The target is a HAD family hydrolase from Propionibacteriaceae.

Target sequence: MTEPRWGTVLFDFDGTLANTIPLILASYRWTIEQHDLPSMTDEQIRATIGRTLPDMMAELGGPERVTELMEAYSAWQRDNVATYLESYPGLDGLLTELASAGVRVGIATSRRRESAENLAGVLGINVPVLATLEDTTEHKPLPAPLLLAAERLGSEASDCTYVGDAVVDLQAARAAGMAGIGVTWGAGDPDALRAEPSVAVVDTVEELRAALFG

Starting minibinder: SNFTEEDRKAIGYVIQAAKDLMAVDEQDETLFARKMTLVYQIRQFLKQLEDNPAAEEAKRLAREVAEAIVDGAELDEIKRKAQKLYDVLSRLV

All structures and outcomes here are computed predictions, judged at the binding interface, and none is measured.

The first candidate, E26D/V70T, is a better predicted binder than the starting design. Binder position 26, in a loop, makes no lasting contact as either residue. On helix 3, Thr70 rests against the target's Asp135, Thr136 and Thr137, as valine does. A hydroxyl may suit this polar loop, but the unchanged contacts do not explain the gain. Both substitutions are kept, and this design becomes the incumbent.

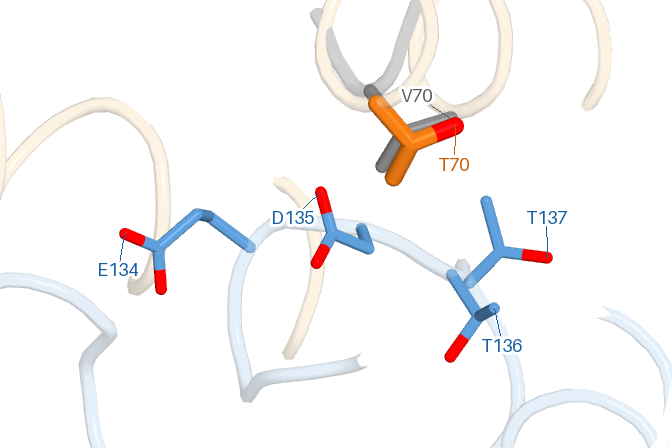
V70T beside target residues Glu134 to Thr137, with the old side chain in gray, the new in orange and the target's residues in blue. In every panel, a dashed line is a polar contact in that particular model; the text counts only contacts that most of the models share.

R43K/A66E is far inferior to the incumbent by the score. Binder Arg43, on helix 2, forms a salt bridge with target Asp55, and Ala66, on helix 3, grazes target Thr137. The candidate cannot be placed reliably, so its contacts are unknown. Lysine may reproduce the bridge poorly, or the glutamate may be repelled by target Glu138.

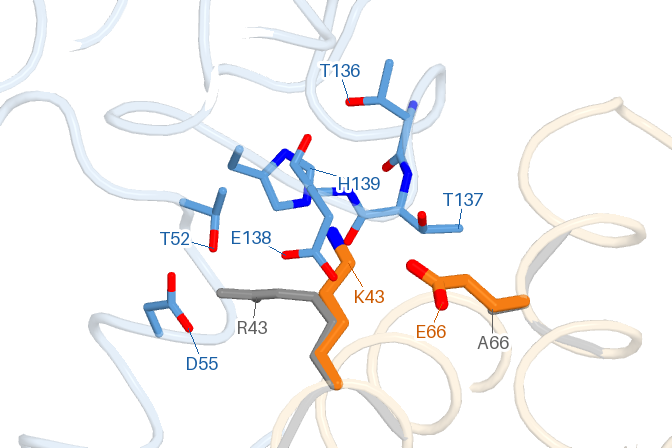
R43K/A66E overlaid on the incumbent's pose, near target Asp55, Thr137 and Glu138.

With T30N/A33H, the design is much less likely to bind, by the model. Both original helix 2 residues lean on target Glu71, and Ala33 also meets target Met70. No dependable binding mode emerges, perhaps because histidine is too bulky for a place filled by a methyl group, though the asparagine may contribute.

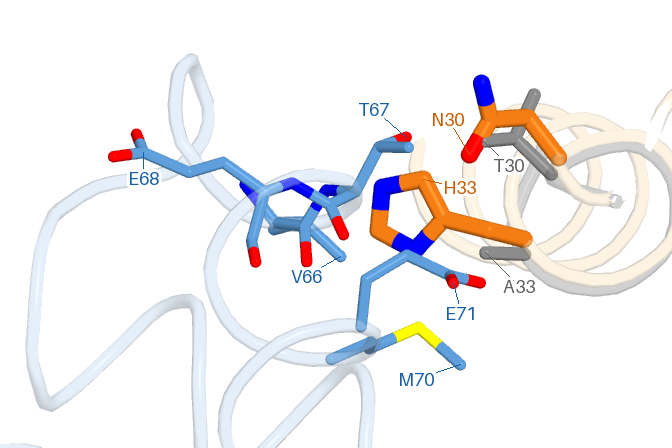
T30N/A33H superimposed on the incumbent's pose, with target Thr67, Met70 and Glu71.

F32L/Q44D is computed to be strongly unfavorable. On helix 2, Phe32 lies against the target's Arg112, Leu133 and Glu134, while Gln44 only brushes target Asp55. Leucine gives up the flat aromatic face, and aspartate brings a negative charge near another. Either could explain why the candidate's placement is uncertain.

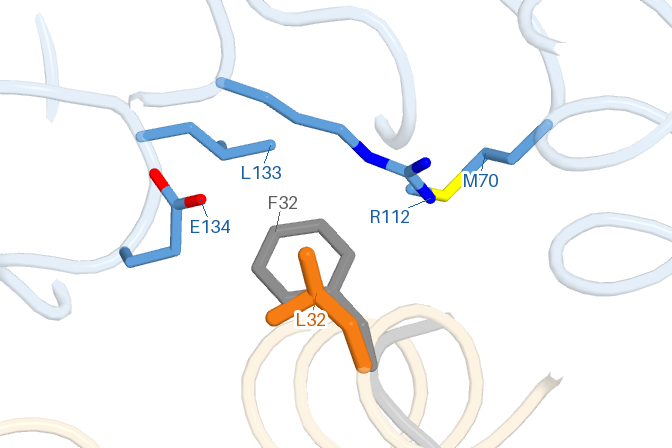
F32L among target Met70, Arg112, Leu133 and Glu134.

The F32D/T37Y candidate is expected to be a much weaker binder. In the incumbent, Thr37 on helix 2 touches target Val66 and hydrogen-bonds to target Thr67. Tyrosine probably overfills that site, while aspartate at 32 swaps a ring for a charge beside target Glu134. The model finds no convincing complex.

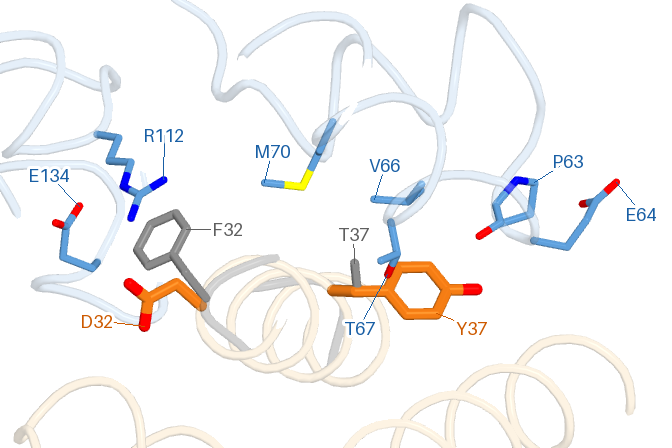
F32D/T37Y laid over the incumbent's pose, with target Val66, Thr67, Arg112 and Glu134.

F32Y/E67N gives a far poorer predicted binder. The binder's Glu67, on helix 3, only skims target Thr137, and tyrosine retains the ring at 32, yet the docking becomes unreliable. There may be no room for a hydroxyl near target Arg112 and Leu133, or asparagine may weaken helix 3.

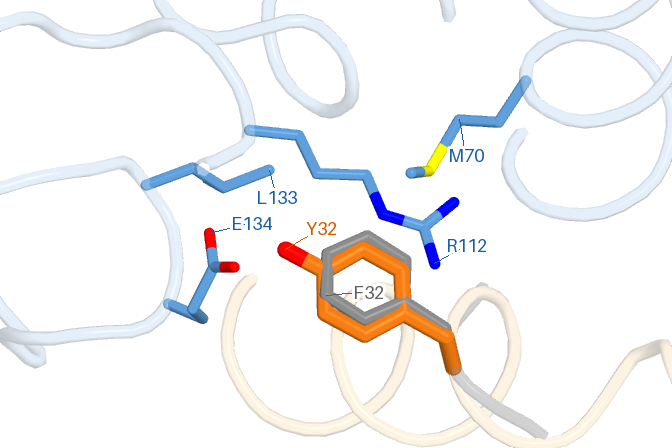
F32Y set on the incumbent's pose, next to target Arg112, Leu133 and Glu134.

By the score, Y40M/R43Q is greatly inferior. Binder Tyr40, on helix 2, spreads across the target's Pro54, Asp55, Ala58 and Val66. Flexible methionine may cover that patch less well, and neutral glutamine cannot keep this incumbent's salt bridge to Asp55. No trustworthy arrangement is available to show new contacts.

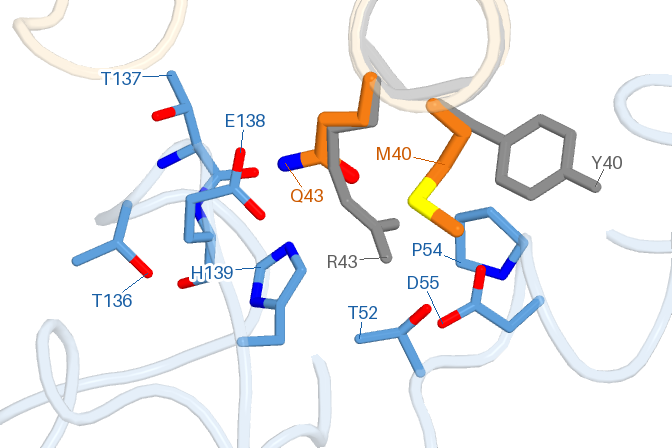
Y40M/R43Q overlaid on the incumbent's pose, near target Pro54, Asp55 and Thr137.

The model rates T37I/E67R much less likely to bind. Isoleucine is branched like threonine but lacks the hydroxyl to bond with target Thr67, and arginine reverses a binder charge at the rim, near target Thr137. The candidate has no settled position. The missing hydroxyl is a plausible cause, but is not tested alone.

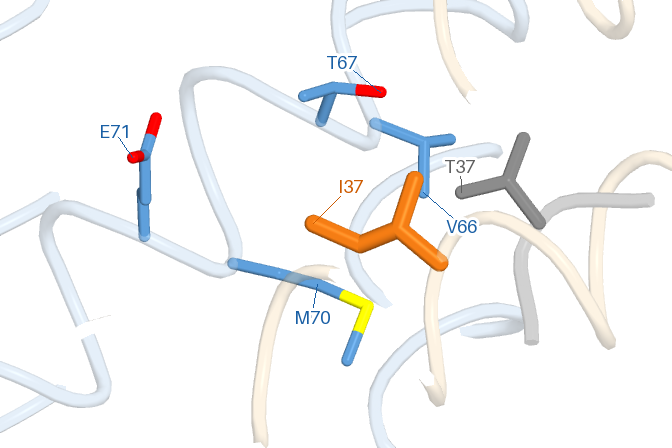
T37I facing target Val66, Thr67, Met70 and Glu71.

For Y40I/R43H, the computed effect is highly unfavorable. Isoleucine offers less reach than tyrosine over target Pro54 and Ala58, and histidine, short and mostly neutral, is an unlikely replacement for arginine opposite target Asp55. Both explanations are inferences, since the binding geometry is unresolved.

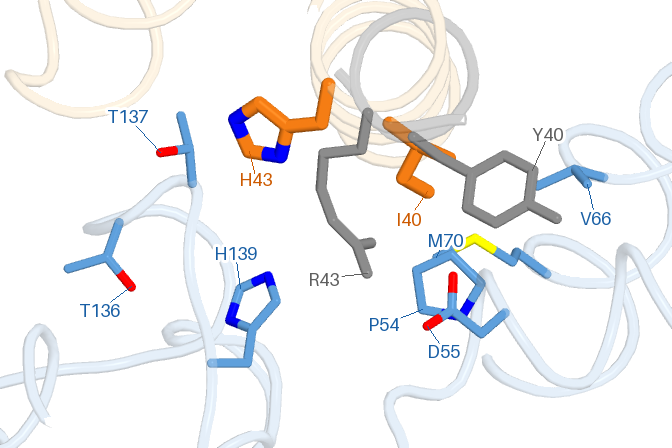
Y40I/R43H with target Pro54, Asp55, Val66 and Thr137.

Y13H/T30H makes a much poorer predicted binder. Tyr13, on binder helix 1, sits against target Pro63 and Glu64, and binder Thr30 against target Glu71. A smaller, more polar ring may cover the proline less well, while the same ring may crowd position 30. The model cannot locate this candidate with any certainty.

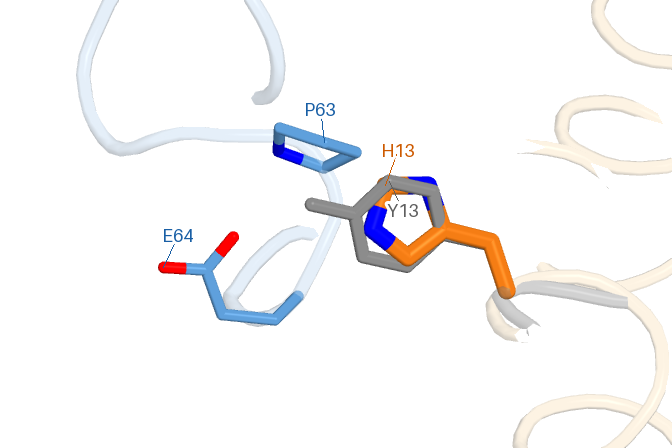
Y13H superimposed on the incumbent's pose, beside target Pro63 and Glu64.

Y40I/R43L is expected to bind far more weakly than the incumbent. Aliphatic side chains replace both the ring over target Pro54 and the charge paired with target Asp55, and no credible pose results. Hydrophobicity alone seems insufficient here, although the shares of the two substitutions cannot be separated.

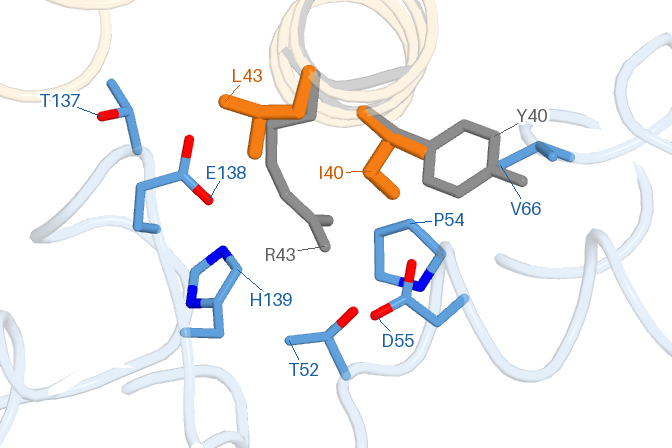
Y40I/R43L laid over the incumbent's pose, with target Pro54, Asp55, Val66 and Thr137.

A33M/T37S proves far inferior by the score. Serine keeps a hydroxyl for target Thr67 but drops the methyl group that may help against target Val66. Methionine adds bulk where binder Ala33 meets target Met70 and Glu71. Either could spoil a close fit, and the modelled placement is doubtful.

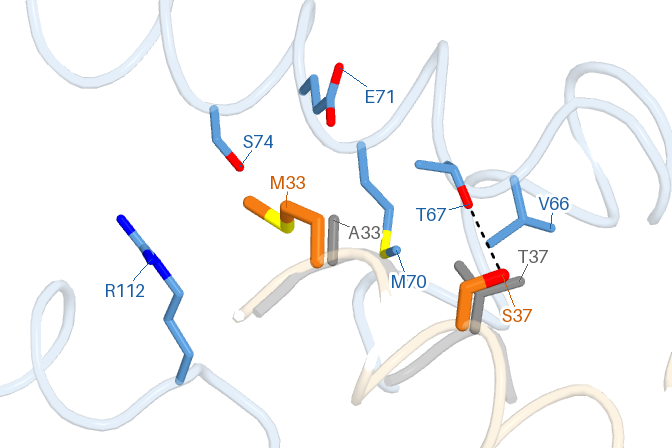
A33M/T37S opposite target Val66, Thr67, Met70 and Glu71.

Q41L/E50P is a far better predicted binder than the incumbent, which still carries only E26D/V70T. On helix 2, Gln41's hydrogen bond to the backbone of target Pro63 gives way to Leu41 packing against that proline, a natural partner for a nonpolar side chain. Binder position 50 has no steady contact before or after, though proline could stiffen its loop, so the credit cannot be assigned. Elsewhere, binder Ala33 gains contact with target Thr67, and binder Val39 with target Thr137. Binder Tyr40 leaves target Val66, and Arg43 loses its salt bridge to Asp55, which suggests the bridge is dispensable in this arrangement. Both substitutions pass into the new incumbent.

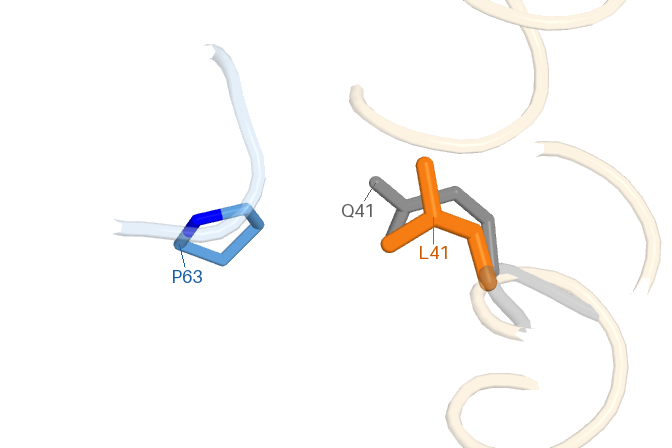
Q41L next to target Pro63.

R34V/R43M is computed to be favorable. Binder position 34, on helix 2, makes only glancing contact with target Thr67 as either residue. Arg43, now without its bridge, merely skirts the target's Thr137, Glu138 and Leu142, whereas Met43 settles against Thr137. Trading a loosely held charge for nonpolar packing may explain the gain, though Val34 could contribute. This candidate becomes the incumbent.

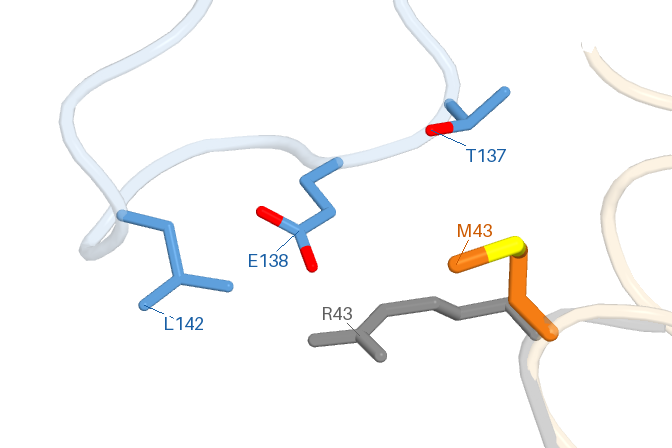
R43M near target Thr137, Glu138 and Leu142.

With T37V/T70E, binding is much less likely, by the model. Valine matches the shape of binder Thr37 but cannot make its hydrogen bonds to the side chain and backbone of target Thr67. Glutamate at binder position 70 puts a longer, negative side chain by target Asp135. Either may be why no reliable complex is found, and the incumbent stands.

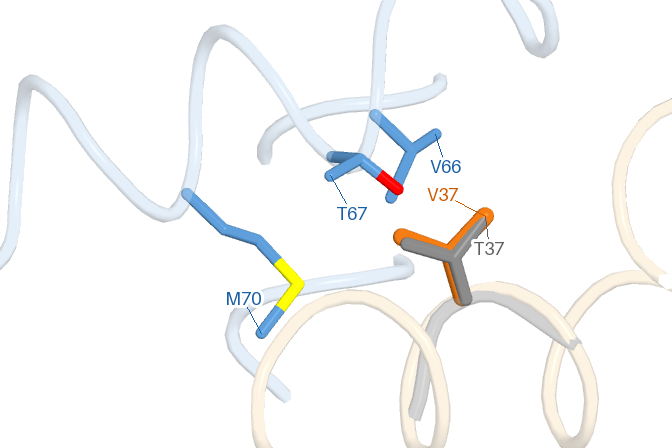
T37V set on the incumbent's pose, with target Val66, Thr67 and Met70.

The best design overall carries E26D/R34V/Q41L/R43M/E50P/V70T. It is far superior to the start by the score, and its interface is predicted with confidence.

Final sequence: SNFTEEDRKAIGYVIQAAKDLMAVDDQDETLFAVKMTLVYLIMQFLKQLPDNPAAEEAKRLAREVAEAITDGAELDEIKRKAQKLYDVLSRLV

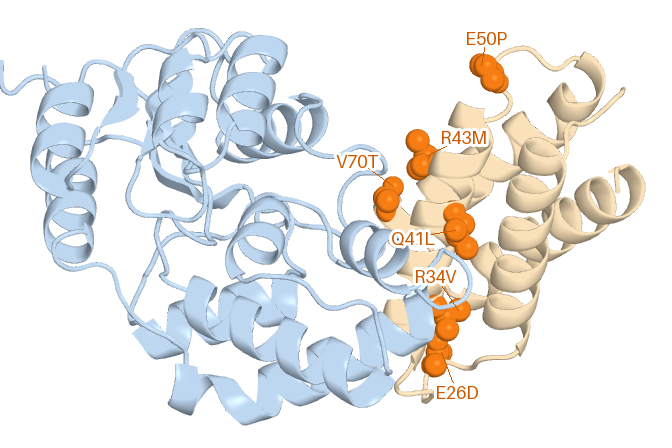
The final complex, with the target in pale blue, the binder in pale orange and the side chains that differ from the start as orange spheres.

The predictions favor a binder whose helix 2 carries most of the interface. Aromatic residues cover separate patches: Phe32 meets target Arg112, Leu133 and Glu134, with Met36 alongside, and Tyr40 covers target Pro54 and Ala58 while hydrogen-bonding to Asp55. Between them, a small Ala33 fits against target Met70 and Glu71, flanked by Thr30, and Thr37 both packs against target Val66 and hydrogen-bonds to Thr67. Nonpolar side chains appear to suit position 41, which joins binder Tyr13 on target Pro63, and positions 39 and 43, against target Thr137. From helix 3, a compact, neutral Thr70 meets the target loop from Asp135 to Thr137.

Because substitutions come in pairs, the cautions are inferences. The predictions argue against enlarging binder Ala33, replacing Thr30 or Thr37, altering the rings at 13, 32 and 40, or adding negative charge near the target's acidic residues. They do not require a salt bridge from position 43 once Leu41 and Pro50 are present.